# Side-chain replacements in a nanobody against a Clostridium DUF2922 protein

The starting design is a 116-residue nanobody that sits against a strand, a helix and an adjoining loop of its target, a DUF2922 domain-containing protein from Clostridium.

Target sequence: MEYILSMTFNTEGGKTTSLSITGVKNDITEEHVLALMDLIIEKNIFLVDSGSLISKNSAKLTQRVVTKYEVA

Starting nanobody: EVQLVESGGGLVQPGRSLTLSCAASGFTVSDLPTGWYRQAPGKQRELVAAIYRGLYQYADSVKGRFTISRDNAKNSIYLQMNSLRPEDTALYYCAARDHRINRYYWGQGTQVTVSS

Numbering is sequential along each chain and follows no antibody scheme. In the binder's CDR2 loop, Tyr56 pairs backbone to backbone with Ser20 of the target strand, while binder Leu55 rests against target Ile21, Ile40 and Phe46. The binder's Pro33, Ala50, Tyr52, His99 and Tyr104 surround a hydrophobic stretch of the target loop, Ile45 to Leu47, and binder Arg97 hydrogen-bonds to that loop's backbone.

However plausible, all structures and binding effects here are computed predictions, not measurements.

## Proline 33 to methionine

Problem: Is predicted binding better after changing proline 33 to methionine, or not?

Solution: Not better; about the same. In CDR1, proline touches target Ile45, Phe46 and Leu47, and methionine keeps Phe46 and Leu47. The longer hydrophobic side chain seems tolerated without adding anything, so the starting design remains the running best.

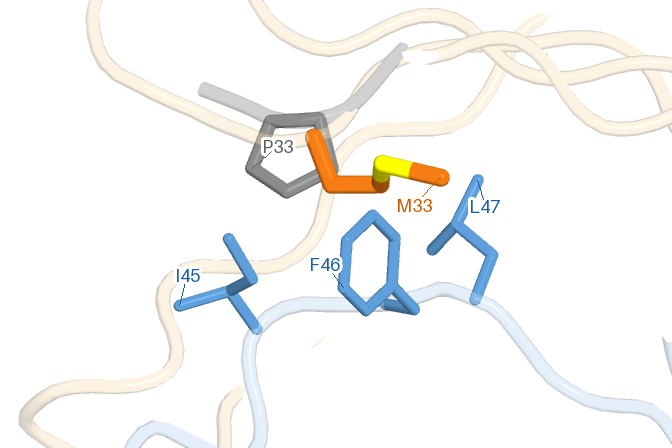
Proline 33 to methionine beside target Ile45, Phe46 and Leu47, with the old side chain gray, the new one orange and target residues blue. Throughout, dashed lines are the polar contacts of just the one model drawn; the description keeps to bonds found in a majority of the models.

## Leucine 55 to isoleucine

Problem: Relative to the running best, is the leucine 55 to isoleucine mutant modelled as a tighter or a looser binder?

Solution: Tighter, and the replacement is carried forward. This CDR2 position keeps target Ile21 and Phe46 and trades Ile40 for Leu19. Binder Gln57 and Tyr104 gain hydrogen bonds to the target loop's backbone, while binder Ala50 and Tyr56 lose some packing. Branching nearer the backbone may fit this hydrophobic patch better.

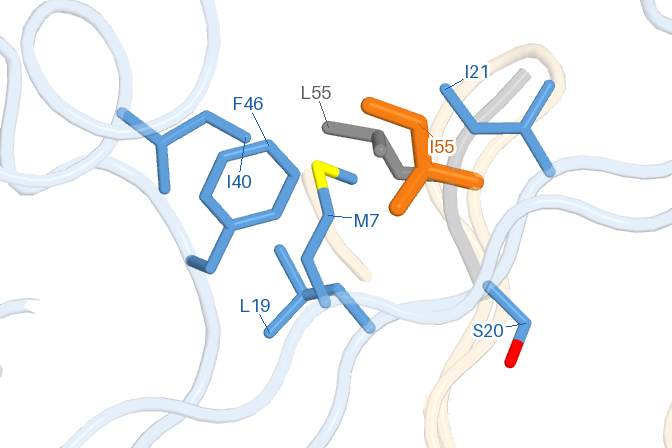
Leucine 55 to isoleucine among target Leu19, Ile21, Ile40 and Phe46.

## Arginine 97 to tyrosine

Problem: Is the arginine 97 to tyrosine mutant predicted to be the better binder here?

Solution: No, predicted worse. From CDR3, arginine hydrogen-bonds to the backbone of target Asn44 and Phe46. Tyrosine instead lies against target Ile45 and Leu47, and binder Tyr104 loses its bond to target Val48. Ring packing apparently cannot repay the lost hydrogen bonds.

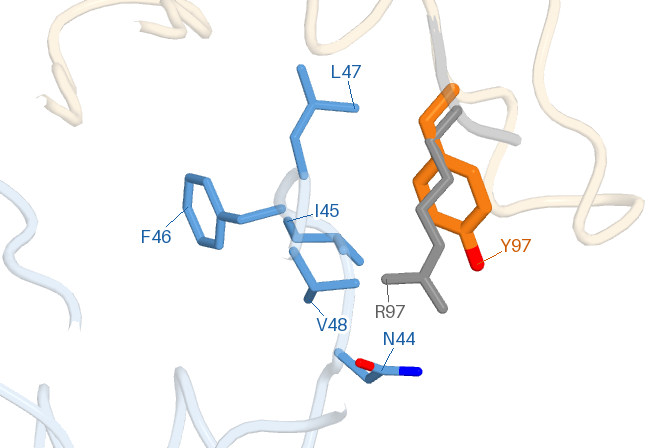
Arginine 97 to tyrosine along target Asn44 to Val48.

## Threonine 34 to methionine, glutamine 57 to leucine

Problem: How does changing threonine 34 to methionine and glutamine 57 to leucine affect recognition of the target?

Solution: Predicted recognition suffers greatly, and the mutant cannot be placed reliably. Binder Thr34 only grazes target Leu47, whereas binder Gln57 bonds to that residue's backbone and touches target Leu19. A leucine side chain cannot make that bond, but either replacement could be responsible.

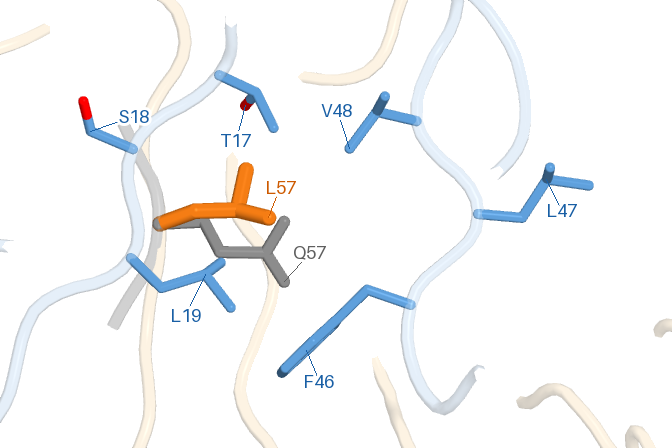
Glutamine 57 to leucine near target Thr17, Leu19 and Leu47.

## Glycine 54 to isoleucine

Problem: Is computed binding better after changing glycine 54 to isoleucine, or not?

Solution: Not better; essentially unchanged. This CDR2 glycine skims target Ser20, Ile21 and Thr22. Isoleucine reaches target Ile21, but that hydrophobic contact seems to add little here, so glycine stays.

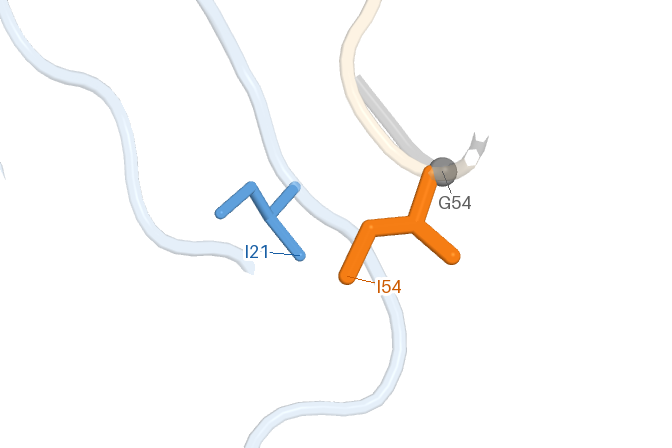
Glycine 54 to isoleucine beside target Ile21.

## Glycine 54 to alanine, glutamine 57 to arginine

Problem: With glycine 54 to alanine and glutamine 57 to arginine, is binding expected to be tighter or looser than in the running best?

Solution: Looser. Alanine hardly reaches the target strand. Arginine keeps target Leu19 and forms a salt bridge with target Asp49, but the hydrogen bonds from binder positions 57 and 104 to the target loop's backbone disappear. The charge pair and some regained CDR2 packing may not cover that loss, though the replacements are not tested separately.

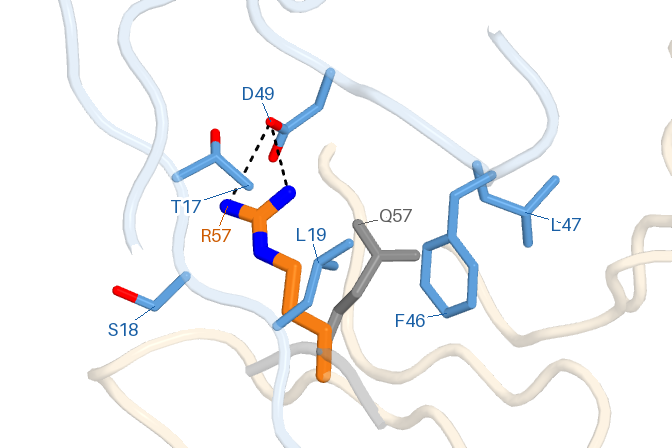
Glutamine 57 to arginine near target Leu19, Leu47 and Asp49.

## Histidine 99 to glutamine

Problem: Is the histidine 99 to glutamine mutant predicted to be the better binder?

Solution: No, predicted worse. Either side chain at this CDR3 position touches target Ile45, so the contacts do not explain the decline.

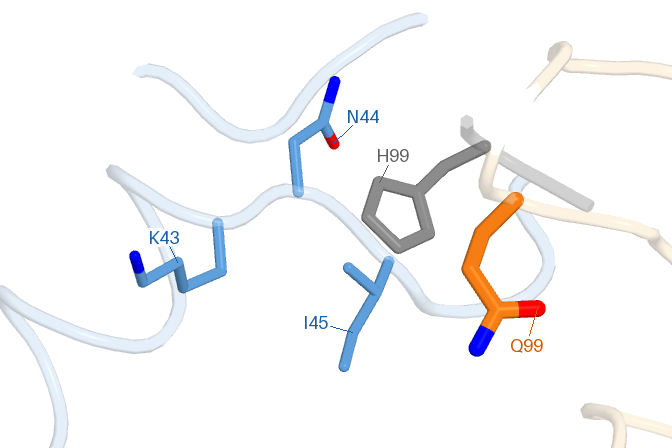
Histidine 99 to glutamine beside target Lys43, Asn44 and Ile45.

## Proline 33 to methionine, glutamine 57 to asparagine

Problem: What happens to recognition on changing proline 33 to methionine and glutamine 57 to asparagine?

Solution: Predicted recognition improves greatly, and both replacements join Ile55 in the running best. Methionine covers target Ile45 and Phe46, where proline meets Phe46 and Leu47. The shorter asparagine gives up glutamine's bond to target Leu47 and bonds to target Thr17 and the Ser18 backbone, still touching Leu19.

The surroundings shift too. Binder Ile55 reaches target Ile40, and the binder's framework Leu47 moves its packing to target Val48. Binder Tyr37 loses its hydrogen bond, and binder Glu46 approaches the similarly charged target Asp49. Methionine alone makes little difference in the starting design, so the gain may come from asparagine anchoring the strand, or from the combination.

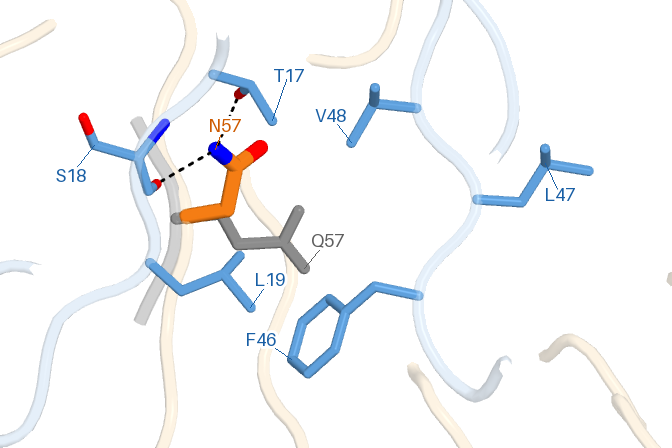
Glutamine 57 to asparagine near target Thr17, Ser18 and Leu19.

## Methionine 33 to glutamine

Problem: Is predicted binding better after changing methionine 33 to glutamine, or not?

Solution: Not. It is far worse. Glutamine keeps target Phe46 and bonds to the target Leu47 backbone, but leaves target Ile45, while binder Ile55 loses target Ile40. The side chains are similar in size, which suggests that a polar amide suits this oily surface poorly.

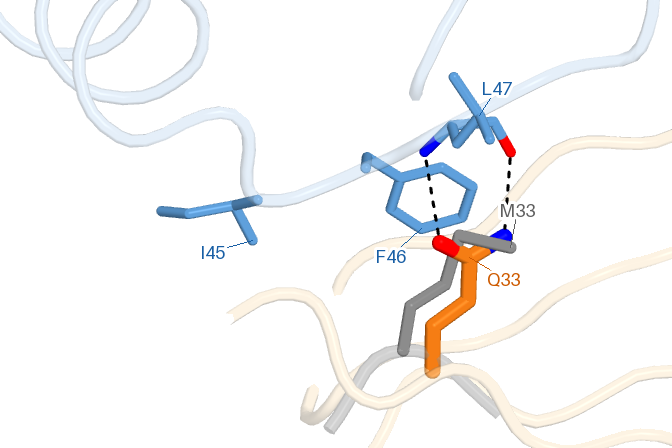
Methionine 33 to glutamine beside target Ile45, Phe46 and Leu47.

## Methionine 33 to glutamate, tyrosine 56 to methionine

Problem: Does changing methionine 33 to glutamate and tyrosine 56 to methionine give tighter or looser modelled binding than the running best?

Solution: Far looser, with no dependable binding arrangement. Glutamate would put a charge where methionine covers target Ile45 and Phe46, which is probably costly. Binder position 56 bonds to target Ser20 through its backbone, as methionine also could, but this mutant cannot separate the effects.

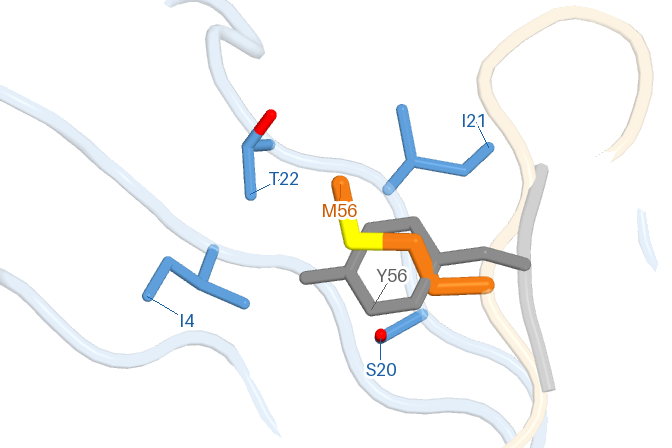
Tyrosine 56 to methionine near target Ile4, Ser20, Ile21 and Thr22.

## Tyrosine 56 to glutamine, arginine 97 to leucine

Problem: Is the mutant with tyrosine 56 to glutamine and arginine 97 to leucine predicted to be the better binder?

Solution: No, predicted far worse, and its position on the target is uncertain. Leucine cannot reproduce arginine's hydrogen bonds, now to the backbone of target Asn44 and Ile45. That is a plausible cause, although glutamine at the pairing with target Ser20 may contribute.

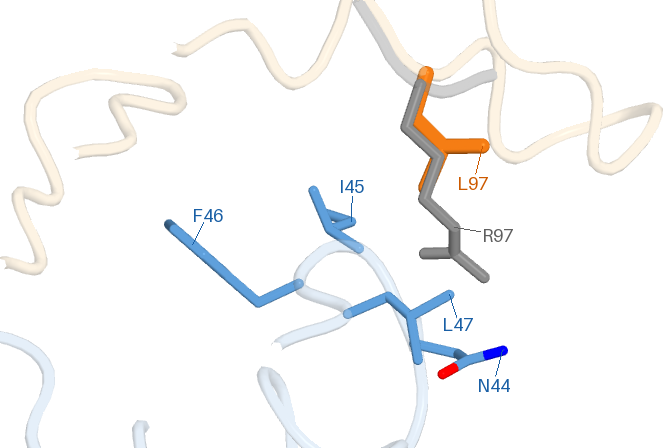
Arginine 97 to leucine, laid onto the earlier design's pose, beside target Asn44 to Leu47.

## Histidine 99 to isoleucine

Problem: Could you help me understand the effect of histidine 99 to isoleucine on recognition?

Solution: Predicted recognition suffers greatly, and no trustworthy complex emerges. Histidine lies against target Asn44 and Ile45. Since polar glutamine and hydrophobic isoleucine both fall short, the flat, polar ring itself may matter.

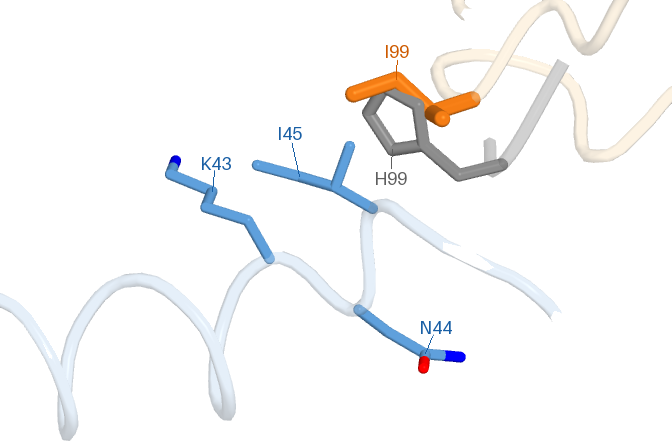
Histidine 99 to isoleucine beside target Lys43, Asn44 and Ile45.

## Glycine 54 to tyrosine

Problem: Is binding expected to be better after changing glycine 54 to tyrosine, or not?

Solution: Not better; about the same, so glycine stays. Tyrosine likewise only brushes target Ser20, Ile21 and Thr22, and binder His99 loses contact with target Asn44. The position seems open enough to take a large ring without using it.

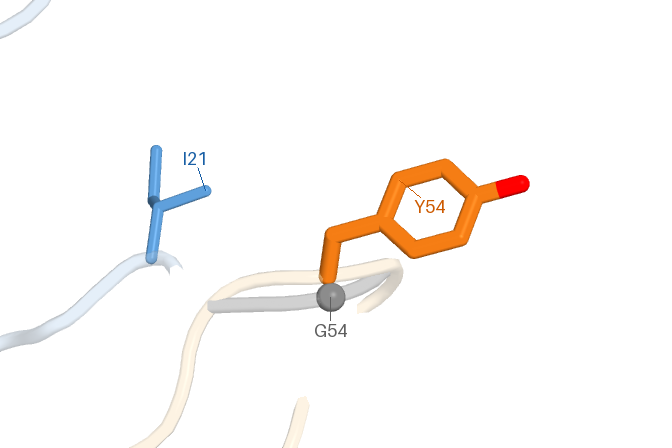
Glycine 54 to tyrosine near target Ile21.

## Tyrosine 52 to phenylalanine, isoleucine 55 to threonine

Problem: Against the running best, is predicted binding tighter or looser with tyrosine 52 to phenylalanine and isoleucine 55 to threonine?

Solution: Far looser, and the new contacts cannot be read reliably. Binder Tyr52 covers target Ile45 and Phe46, while binder Ile55 nests among target Leu19, Ile21, Ile40 and Phe46. Smaller, polar threonine probably fills that site poorly, though losing the tyrosine hydroxyl may also count.

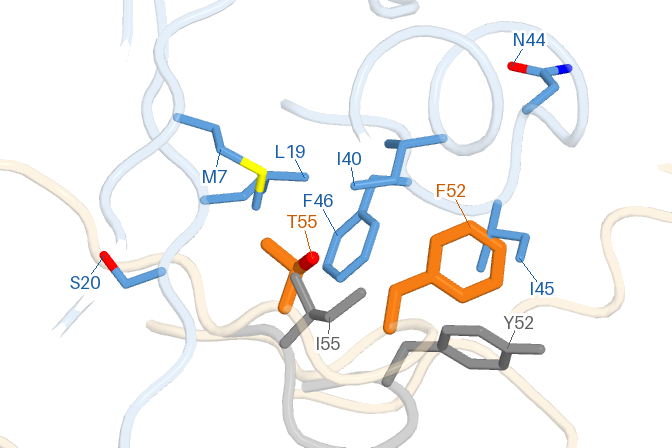
Isoleucine 55 to threonine and tyrosine 52 to phenylalanine, laid onto the earlier design's pose, near target Leu19, Ile40, Ile45 and Phe46.

## Alanine 50 to tyrosine, arginine 97 to tryptophan

Problem: Is the mutant with alanine 50 to tyrosine and arginine 97 to tryptophan predicted to bind better?

Solution: No, predicted far worse, with no convincing fit. Tyrosine adds bulk where alanine just meets target Phe46, and tryptophan is unlikely to match arginine's bonds to the target loop. Either could disrupt the interface.

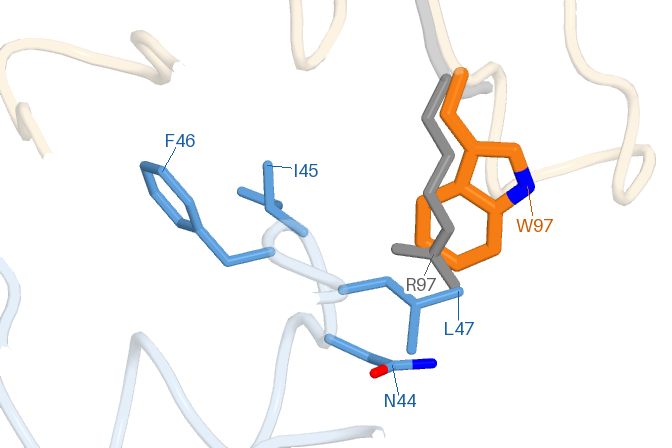
Arginine 97 to tryptophan, laid onto the earlier design's pose, beside target Asn44 to Leu47.

## Alanine 50 to tyrosine

Problem: How does alanine 50 to tyrosine on its own affect recognition?

Solution: Computed recognition suffers greatly. Even with binder Arg97 intact, this CDR2 replacement is enough to leave the binder without a credible placement. Alanine's slight contact with target Phe46 may mark a gap too narrow for a ring.

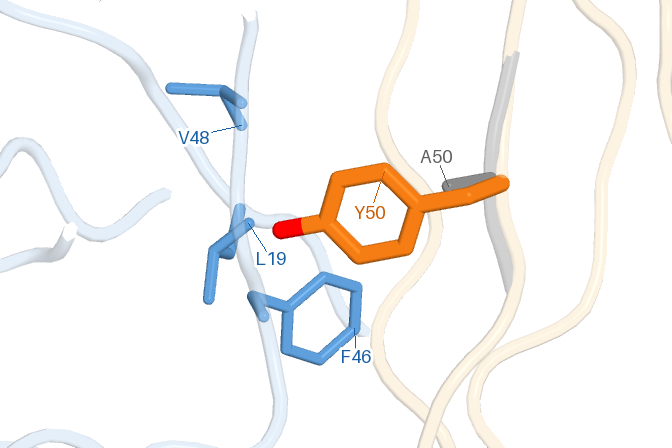
Alanine 50 to tyrosine, laid onto the earlier design's pose, near target Leu19, Phe46 and Val48.

## Glycine 54 to isoleucine, tyrosine 56 to methionine

Problem: Is predicted binding better after changing glycine 54 to isoleucine and tyrosine 56 to methionine, or not?

Solution: Better, yes, and both enter the running best. Isoleucine adds contact with target Ile21, methionine preserves the backbone pairing with target Ser20, and binder His99 loses target Asn44. Isoleucine alone changes little in an earlier design, so methionine or the combination may be responsible. The contacts do not settle which.

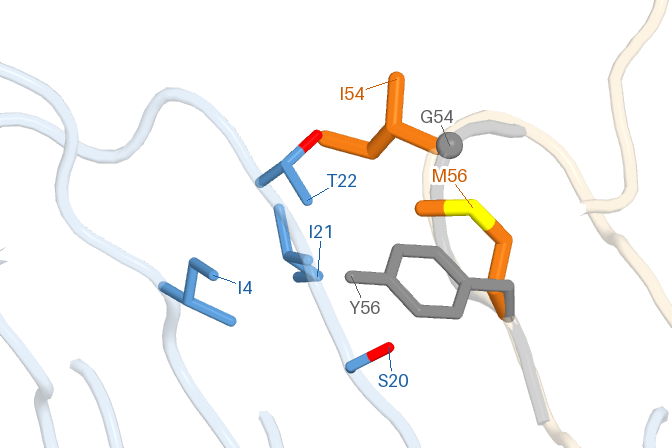
Tyrosine 56 to methionine and glycine 54 to isoleucine near target Ile4, Ser20, Ile21 and Thr22.

## Isoleucine 51 to tryptophan, isoleucine 55 to proline

Problem: Is the mutant with isoleucine 51 to tryptophan and isoleucine 55 to proline modelled as tighter or looser than the running best?

Solution: Far looser, and where it sits is unclear. Proline probably gives up hydrophobic contact with target Leu19, Ile21, Ile40 and Phe46, and may distort the neighbouring backbone pairing. Binder Ile51 scarcely meets target Phe46, but bulky tryptophan could reshape CDR2.

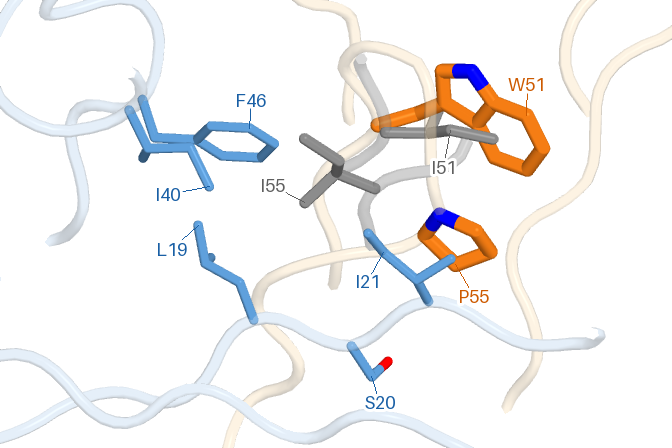
Isoleucine 55 to proline and isoleucine 51 to tryptophan, laid onto the earlier design's pose, near target Leu19, Ile21, Ile40 and Phe46.

## Tyrosine 52 to asparagine, arginine 97 to valine

Problem: Is the mutant with tyrosine 52 to asparagine and arginine 97 to valine predicted to be the better binder?

Solution: No, predicted far worse, without a well-defined complex. It removes both the ring covering target Ile45 and Phe46 and the side chain bonding to the target loop's backbone. Either loss might explain the result.

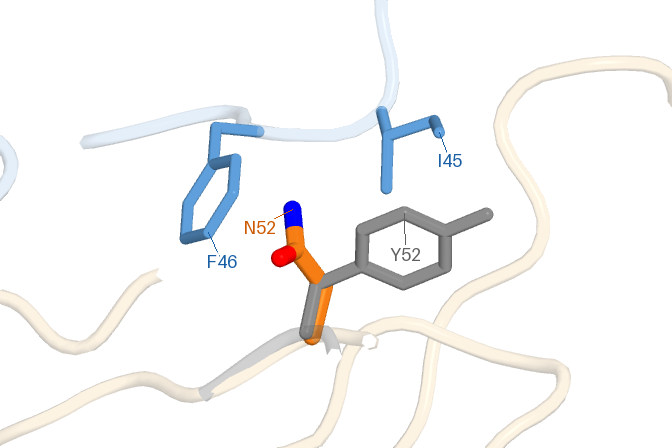
Tyrosine 52 to asparagine, laid onto the earlier design's pose, beside target Ile45 and Phe46.

## What this target wants from a binder

The overall best design carries proline 33 to methionine, glycine 54 to isoleucine, leucine 55 to isoleucine, tyrosine 56 to methionine and glutamine 57 to asparagine. It is predicted to bind far better than the start, with a confidently modelled interface.

Final nanobody: EVQLVESGGGLVQPGRSLTLSCAASGFTVSDLMTGWYRQAPGKQRELVAAIYRIIMNYADSVKGRFTISRDNAKNSIYLQMNSLRPEDTALYYCAARDHRINRYYWGQGTQVTVSS

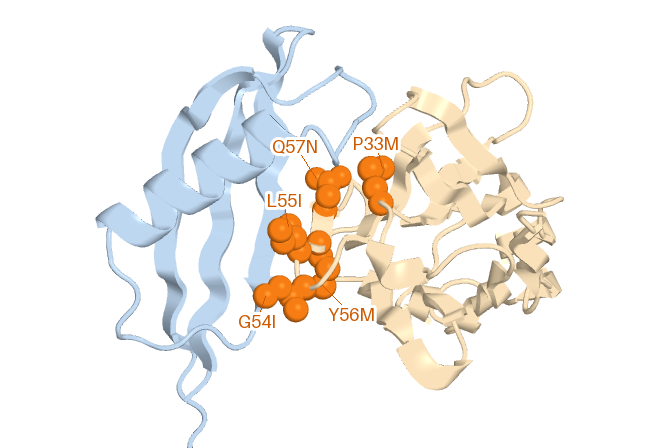
The whole final complex, with the target pale blue, the binder pale orange and side chains that differ from the start as orange spheres.

The predictions favor hydrophobic cover around target Phe46. Binder Ile55 sits between it and target Leu19, Ile21 and Ile40, while binder Met33 and Tyr52 span it and target Ile45.

They also favor hydrogen bonds on either side of that patch. Binder Asn57 and the backbone of Met56 hold the target strand, and binder Arg97 holds the target loop, with His99 alongside. Binder position 54 tolerates varied sizes, with isoleucine favored in company with Met56.

The predictions discourage a polar side chain at binder position 33, a large ring at 50, and replacing Arg97 or His99. Less certainly, because the evidence comes from paired replacements, they disfavor threonine or proline at 55 and leucine or arginine at 57.